# Substitutions in a minibinder against a Corynebacterium YPDG domain-containing protein

The target is a YPDG domain-containing protein from Corynebacterium.

Target sequence, possibly a single domain: AAQNDEFEPEYGDGNGKPGEDVTVPAPTFKDKDGKETKAPEGTKFTPGEGAPEGVKVDKTTGEITVPVPEGAKPGDKITVPVDVTYPDGTKDTVDVTVTV

Starting binder sequence: SMSLEELFRRLMALVRGVSGPEDLARAQRNFPDMAAVQLEQMQRTMSLEKIAAYFAALARRQREKHERRLRRALRRLGLIPPR

Structure prediction before any mutation:
């Protein structure tokens, strides 16, 4: 079975103020039954298409750094797509929200 | 740059008769609080076609995530069969 069907990455959400860098911890993974598991060795993490400028994703751990622009307003949501590529070449995309 | 409302009006016009209009309409309803600064950056760096695809995909992923979580909860409660 394809690894993107066997694993579901889950990120928590982030919060931050204008001008701050927000760190979103590495994701956890769930299996098909919702039970916590580990990602396959060799899983890679990259910013998805349309990720905001300045977002950094640790390719190995999946930890995200999100710069909150100076112009952001309280209550705004910054959406960060993250691509999770498994060793078999299949991919998940997970959306992470940082609330200002 | 365009307001969120005007942007979605144009995106809906662009995708009429192509895949994704239901997901795009859902995105308009589901992400009203997207930061204007992010929206402005997208308009500077992406074509309208790519922006439409972005929002349609975002809405689709949110719906699929909700459905998976709902199915898992129903299985834990015994209301649908195990996988």
């Amino acid at each position: 079975a394809a690894q993107n069907d066997e694993f579901e990455p889950e990120y928590g959400d982030g919060n931050g103020k204008p001008g701050e860098d927000v760190t979103v911890p590495a994701p956890t993974f769930k299996d098909k039954d919702g039970k916590e598991t580990k990602a396959p060795e060799g899983t890679k993490f990259t910013p998805g298409e349309g990720a905001p400028e300045g977002v950094k994703v640790d390719k190995t751990t999946g930890e995200i750094t999100v710069p909150v622009p100076e112009g952001a307003k309280p209550g705004d949501k910054i959406t960060v797509p993250v691509d999770v590529t498994y060793p078999d070449g299949t991919k998940d995309t997970v959306d992470v929200t940082v609330t200002v | 740059s365009m307001s969120l409302e005007e942007l979605f009006r144009r995106l809906m016009a662009l995708v009429r008769g192509v895949s994704g209009p239901e997901d795009l309409a859902r995105a308009q309803r589901n992400f009203p609080d997207m930061a204007a600064v992010q929206l402005e950056q997208m308009q500077r760096t992406m074509s309208l076609e790519k922006i439409a695809a972005y929002f349609a995909a975002l809405a689709r992923r949110q719906r699929e995530k909700h459905e998976r979580r709902l199915r898992r909860a129903l299985r834990r409660l015994g209301l649908i069969p195990p996988r």

The structures and the effect of every sequence change are inferred by computation, not measured.

## Step 1: Gln41→Arg and Arg72→Gln

According to the prediction, the binder with Gln41→Arg and Arg72→Gln binds far worse than the starting design. That design remains the baseline, the best so far, on which the next variant is built.

In the baseline, binder Gln41 rests against target Pro52 and Glu53 and hydrogen-bonds to the Glu53 backbone. Binder Arg72 forms salt bridges with target Glu8 and Glu10, which a neutral glutamine cannot do. The variant has no reliable placement on the target, and either substitution could be responsible.

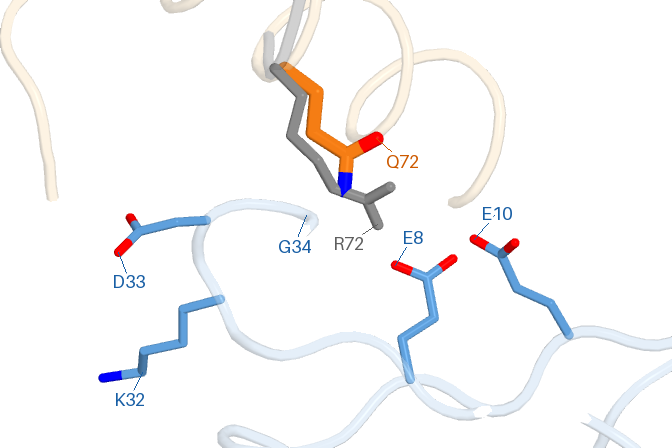
Arg72→Gln overlaid on the baseline pose near target Glu8 and Glu10, with the old side chain gray, the new one orange and target residues blue. In every panel, a dashed line is a polar contact in that particular model; only those that persist from model to model count as bonds in the text.

## Step 2: Gln38→Thr and Gln41→Lys

With Gln38→Thr and Gln41→Lys, predicted binding worsens sharply, so the baseline stays. Both binder glutamines lie in helix 3, touch target Pro52 and hydrogen-bond to the target backbone, Gln38 at Thr79 and Gln41 at Glu53. Threonine may be too short to reach, and lysine lacks glutamine's amide, but no dependable complex emerges to test either idea.

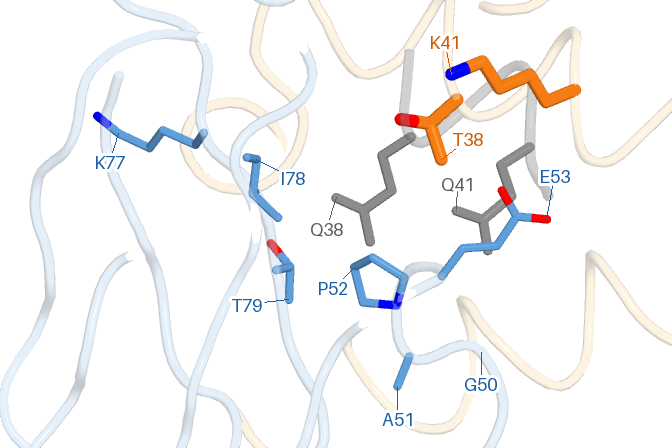
Gln38→Thr and Gln41→Lys overlaid on the baseline pose near target Pro52, Glu53 and Thr79.

## Step 3: Ala35→Gly and Tyr54→Arg

Relative to the baseline, Ala35→Gly and Tyr54→Arg make a much poorer predicted binder, and neither is kept. Binder Ala35 sits in a loop, touching target Asp76 and sharing a backbone hydrogen bond with target Lys77. Binder Tyr54, in helix 4, lies against target Gly50. Glycine may loosen the loop, and arginine may cover that glycine less well than a ring does, though the variant's contacts are uncertain.

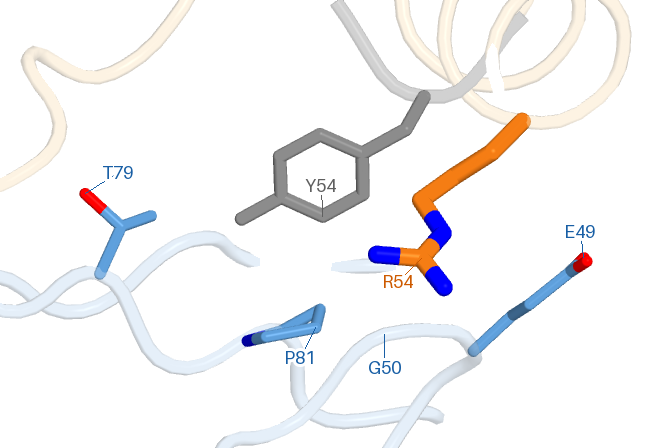
Tyr54→Arg beside target Glu49, Gly50 and Pro81.

## Step 4: Gln41→Arg and Arg61→Thr

Gln41→Arg with Arg61→Thr is predicted to be strongly affinity-reducing, leaving the baseline unchanged. Binder Arg61 reaches from helix 4 to a target strand, where it touches Thr93 and forms a salt bridge with Asp95. Threonine has neither the length nor the charge to do the same. With no trustworthy pose and position 41 also changed, that loss is only a possible cause.

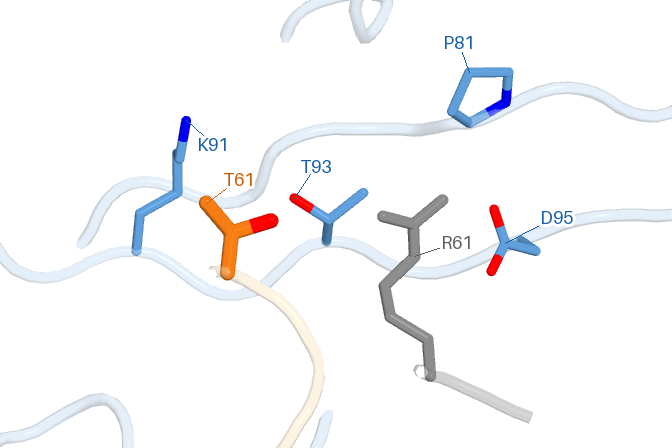
Arg61→Thr superimposed on the baseline pose near target Thr93 and Asp95.

## Step 5: Gln41→Arg and Arg44→Ser

The prediction has the Gln41→Arg, Arg44→Ser variant binding worse than the baseline, and it is set aside. Binder Arg41 takes over the salt bridge that Arg44 made with target Glu53, while Ser44 has no lasting contact. The glutamine's packing and backbone hydrogen bond disappear, as do the packing of binder Gln38 against target Thr79 and the bridge from binder Lys50 to target Glu49.

Moving the charge apparently does not make up for these losses. Still, Arg41 permits a bound pose here, which suggests that its partner substitutions contribute to the larger drops in steps 1 and 4.

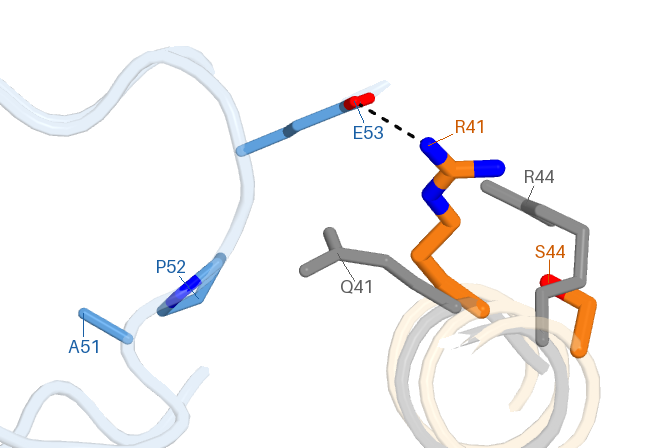
Gln41→Arg and Arg44→Ser beside target Ala51, Pro52 and Glu53.

## Step 6: Gln38→Val and Leu58→Lys

For Gln38→Val and Leu58→Lys, computed binding falls steeply, and the baseline stands. Valine cannot supply the side-chain hydrogen bond from binder Gln38 to the target backbone. Binder Leu58 fits against target Thr79 and Asp95. Although lysine might seem a good partner for the aspartate, this spot may suit a nonpolar side chain better. The variant cannot be placed firmly enough to tell.

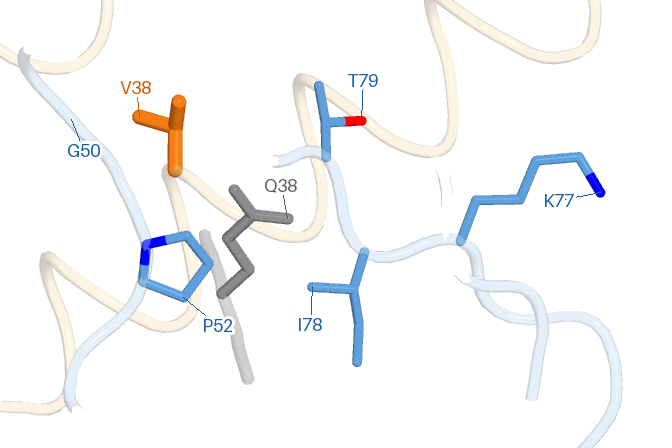
Gln38→Val overlaid on the baseline pose near target Pro52 and Thr79.

## Step 7: Gln41→Asp and Arg61→Pro

Compared with the baseline, Gln41→Asp and Arg61→Pro give a far weaker modelled binder and are dropped. No convincing complex is predicted, so the reasons are conjecture. Aspartate would bring a negative charge near target Glu53, while proline removes the charge that pairs with target Asp95 and may distort the binder's helix 4.

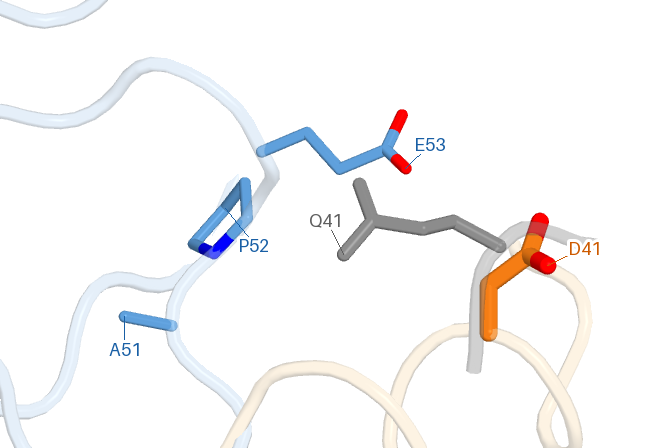
Gln41→Asp superimposed on the baseline pose near target Pro52 and Glu53.

## Step 8: Ala35→His and Tyr54→Phe

Ala35→His with Tyr54→Phe is predicted to be affinity-enhancing, and this variant becomes the baseline. Binder Phe54 keeps the contact with target Gly50 and adds target Pro81, a nonpolar neighbor that may suit a ring without a hydroxyl.

Binder His35 leans on target Lys77 and hydrogen-bonds to target Thr79. Backbone pairing with Lys77 passes from binder residues 33 and 35 to Met34, and binder Val37 trades target Gly71 for Asp76. Either substitution could account for the gain.

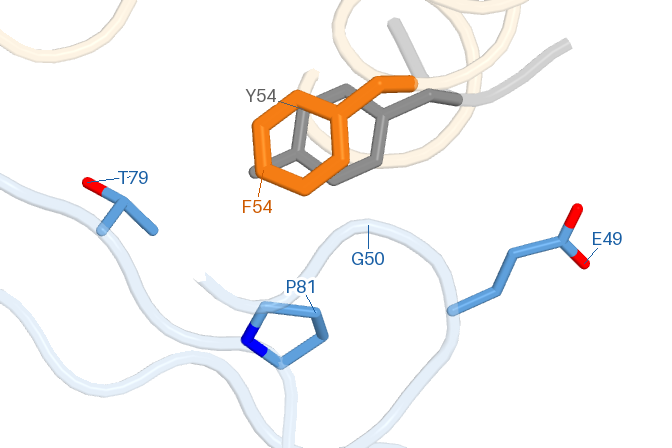
Tyr54→Phe beside target Gly50 and Pro81.

## Step 9: Arg61→Ile and Arg83→Met

According to the prediction, the Arg61→Ile, Arg83→Met variant binds far worse than the new baseline, which is retained. The binder's terminal Arg83 touches target Lys32 and hydrogen-bonds to its backbone, at the price of bringing two positive charges together. Methionine would remove both the repulsion and the bond, while isoleucine gives up the salt bridge to target Asp95. The losses may outweigh the relief, but the bound arrangement is unresolved.

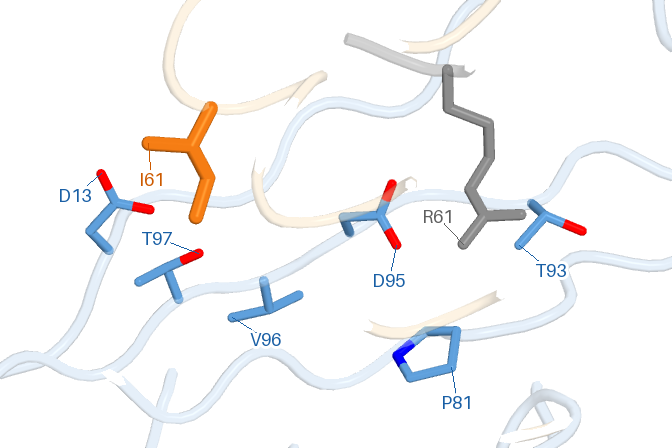
Arg61→Ile overlaid on the baseline pose near target Thr93 and Asp95.

## Step 10: Thr45→Arg and Leu58→Arg

With Thr45→Arg and Leu58→Arg, predicted binding worsens greatly, and neither is carried forward. Binder Thr45 only grazes target Glu53, whereas Arg45 hydrogen-bonds to the backbone of target Ala51. Binder Arg58 still touches target Asp95 but loses leucine's contact with target Thr79.

The binder also shifts. Its Lys50 gains a salt bridge with target Glu49, but its Met34 leaves target Lys77 and its His35 loses the bond to target Thr79. The new polar contacts seem a poor exchange for this hold on the strand.

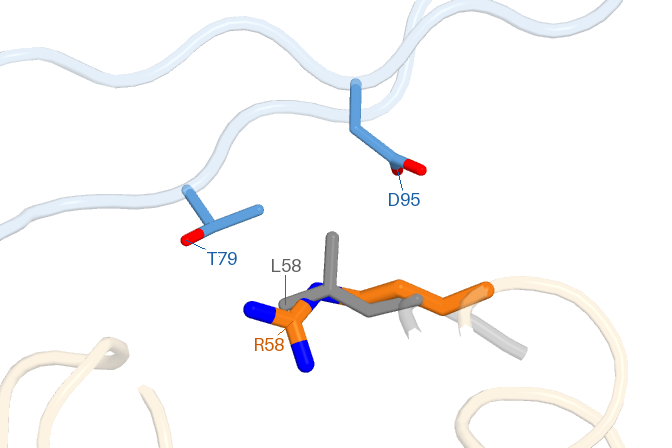
Leu58→Arg beside target Thr79 and Asp95.

## Step 11: Met34→Asp and Phe54→Arg

Relative to the baseline, Met34→Asp and Phe54→Arg make a much poorer predicted binder and are discarded. Binder Met34 lies against target Lys77 and pairs with its backbone. Aspartate could attract that lysine but offers less packing surface, and arginine replaces the ring that covers target Gly50 and Pro81. As in step 3, a variant containing Arg54 finds no reliable pose, though neither step tests it alone.

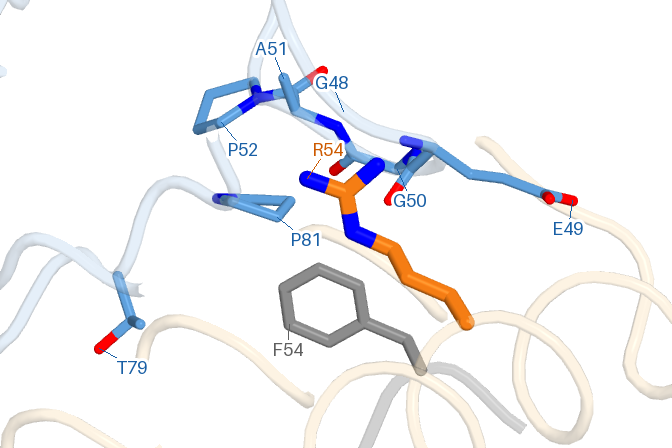
Phe54→Arg superimposed on the baseline pose near target Gly50 and Pro81.

## Step 12: His35→Tyr and Val37→Ile

His35→Tyr with Val37→Ile is computed to be strongly affinity-reducing, so the baseline holds. Binder Tyr35 still touches target Lys77 but lacks histidine's hydrogen bond to target Thr79. Binder Ile37 keeps valine's contacts with target Pro69, Ala72 and Asp76 but loses Ile78. The larger side chains may fit less well, although these modest changes do not fully explain so large a drop.

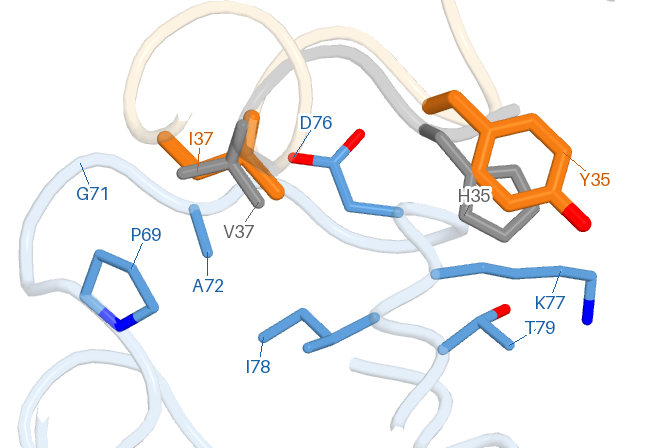
Val37→Ile and His35→Tyr among target Pro69, Ala72, Asp76, Lys77 and Ile78.

## Step 13: Gly17→Glu and Ala36→Pro

The prediction has the Gly17→Glu, Ala36→Pro variant binding better, and it becomes the baseline. Binder position 17 has no persistent target contact in either form. Binder Pro36 only brushes target Lys73 and Asp76, much as alanine brushed Asp76.

Nearby, backbone pairing with target Lys77 returns from binder Met34 to binder Asp33, and binder His35 moves its packing from Lys77 to target Pro69 and Ala72. The benefit may be indirect: proline could steady the start of helix 3, and glutamate should favor helix 1 more than glycine does.

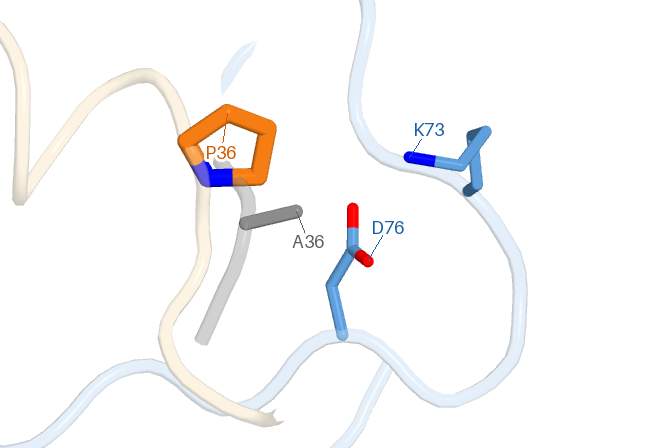
Ala36→Pro beside target Lys73 and Asp76.

## Step 14: Leu58→Lys and Arg61→Leu

For Leu58→Lys and Arg61→Leu, modelled binding deteriorates severely, and the baseline is unchanged. The pair swaps the order of a nonpolar and a positive side chain along the binder's helix 4, and no credible pose results. The target seems to prefer the original geometry, with leucine against its Thr79 and Asp95 and arginine reaching its Thr93 and Asp95.

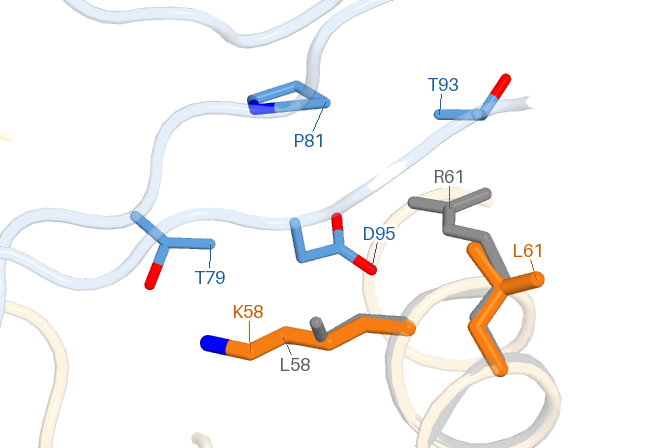
Leu58→Lys and Arg61→Leu overlaid on the baseline pose near target Thr79, Thr93 and Asp95.

## Step 15: Pro32→Leu and His35→Ala

Compared with the baseline, Pro32→Leu and His35→Ala make a better predicted binder, and both are carried forward. Binder position 32 makes no stable target contact before or after. Restoring Ala35 preserves the contact with target Asp76 and the backbone bond to target Lys77, while shedding histidine's packing with target Pro69, Ala72 and Ile78.

The contacts do not explain the gain, though removing a proline may relax the binder's helix 2. The histidine introduced in step 8 is evidently dispensable in this setting.

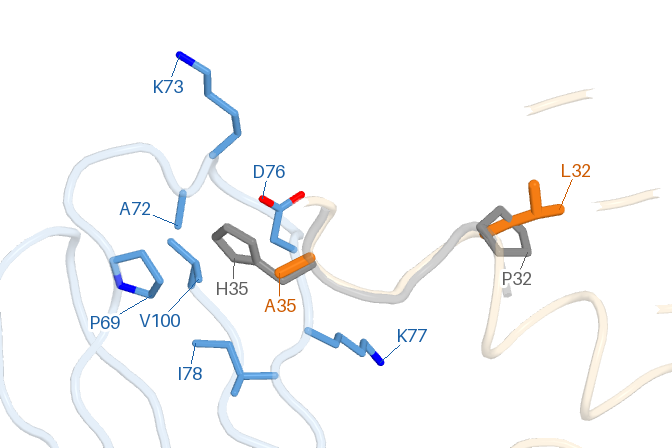
His35→Ala and Pro32→Leu with target Pro69, Ala72, Asp76 and Lys77.

## Step 16: Ala35→Lys and Gln38→Ser

Ala35→Lys with Gln38→Ser is expected to be strongly affinity-reducing and is not adopted. In the baseline, binder Gln38 hydrogen-bonds to the target backbone at both Gly50 and Thr79, a span that serine is probably too short to cover. Lysine would also put a positive charge near target Lys77. The variant's placement is too uncertain to separate these effects.

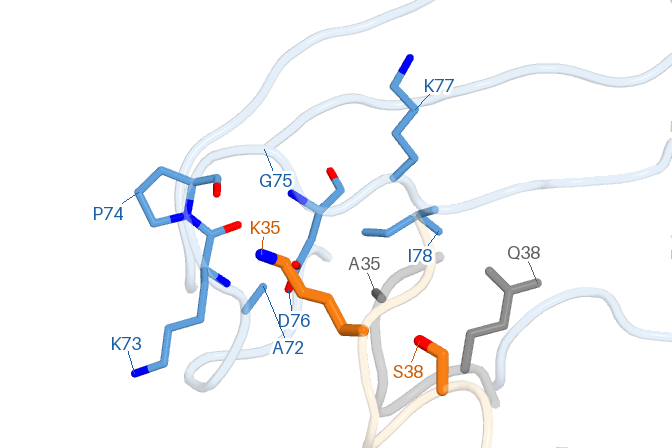
Gln38→Ser and Ala35→Lys superimposed on the baseline pose near target Asp76, Lys77 and Ile78.

## Step 17: Leu58→Ser and Arg61→His

According to the prediction, the Leu58→Ser, Arg61→His variant binds worse than the baseline, which stays. Binder Ser58 exchanges leucine's packing for a hydrogen bond to target Asp95. Binder His61 still touches target Thr93 but makes no salt bridge, and binder Phe54 trades target Glu49 for Thr79. Keeping a polar partner for Asp95 may be why the decline is smaller than in other steps that replace Arg61.

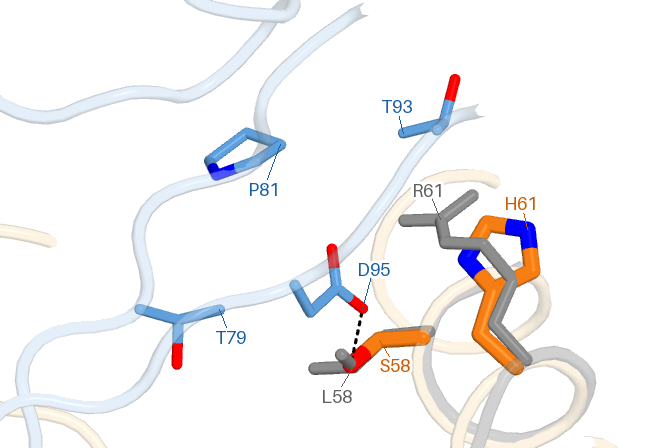
Arg61→His and Leu58→Ser beside target Thr79, Thr93 and Asp95.

## Step 18: Ala35→Ser and Phe54→Met

With Ala35→Ser and Phe54→Met, predicted binding holds about level, and the baseline is kept. Binder Ser35 retains the backbone bond to target Lys77 but loses the contact with target Asp76. Binder Met54 only skims target Glu49, where phenylalanine lay against Glu49, Gly50 and Pro81. Binder Met42 now touches target Gly50 and may compensate, so a ring at position 54 does not appear essential.

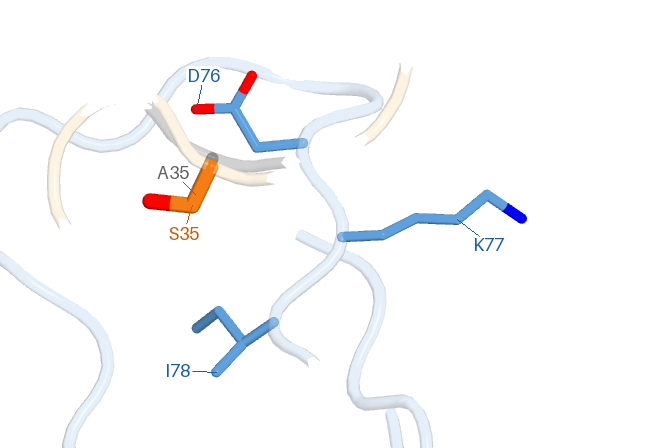
Ala35→Ser beside target Asp76, Lys77 and Ile78.

## The resulting design: Gly17→Glu, Pro32→Leu, Ala36→Pro and Tyr54→Phe

The design from step 15 ranks highest in the series and is predicted to bind far better than the start, with a confidently modelled interface. It carries Glu17, Leu32, Pro36 and Phe54, with position 35 back at alanine.

Final binder sequence: SMSLEELFRRLMALVREVSGPEDLARAQRNFLDMAPVQLEQMQRTMSLEKIAAFFAALARRQREKHERRLRRALRRLGLIPPR

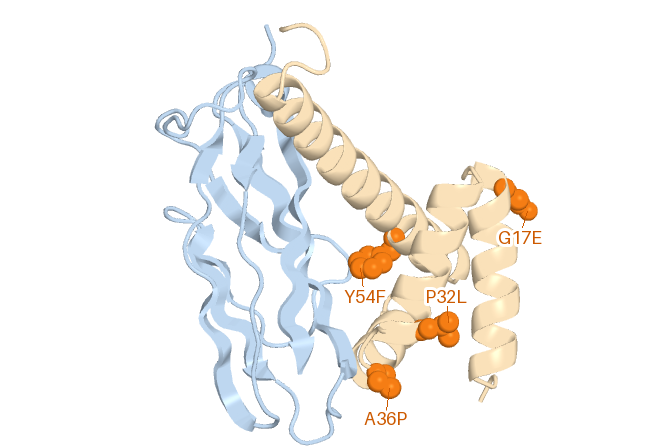
The final complex, with the target pale blue, the binder pale orange and the side chains that differ from the start as orange spheres.

## What this target wants from a binder

The predictions favor a binder that engages the target's backbone. Binder Asp33 and Ala35 pair their main chain with target Lys77, while binder Gln38 and Gln41 pack around target Pro52 and use their amides to reach the backbone nearby. A small side chain is sufficient at binder position 35, with valine at 37 against target Pro69.

They also favor nonpolar side chains at binder positions 54 and 58: phenylalanine or possibly methionine at 54, and leucine at 58 against target Thr79 and Asp95. Positive charge fits where it reaches the target's acidic residues, with binder Arg44 meeting Glu53, Lys50 meeting Glu49, Arg61 meeting Asp95, and Arg68, Arg69 and Arg72 meeting the Glu8 and Glu10 patch. Binder Glu17, Leu32 and Pro36 may help by shaping the fold.

The predictions disfavor variants that replace binder Gln38, Gln41, Arg61 or Arg72, put a positive charge at 54 or 58, or combine Tyr35 with Ile37. Because every step pairs two substitutions, each of these preferences is an inference from the series as a whole.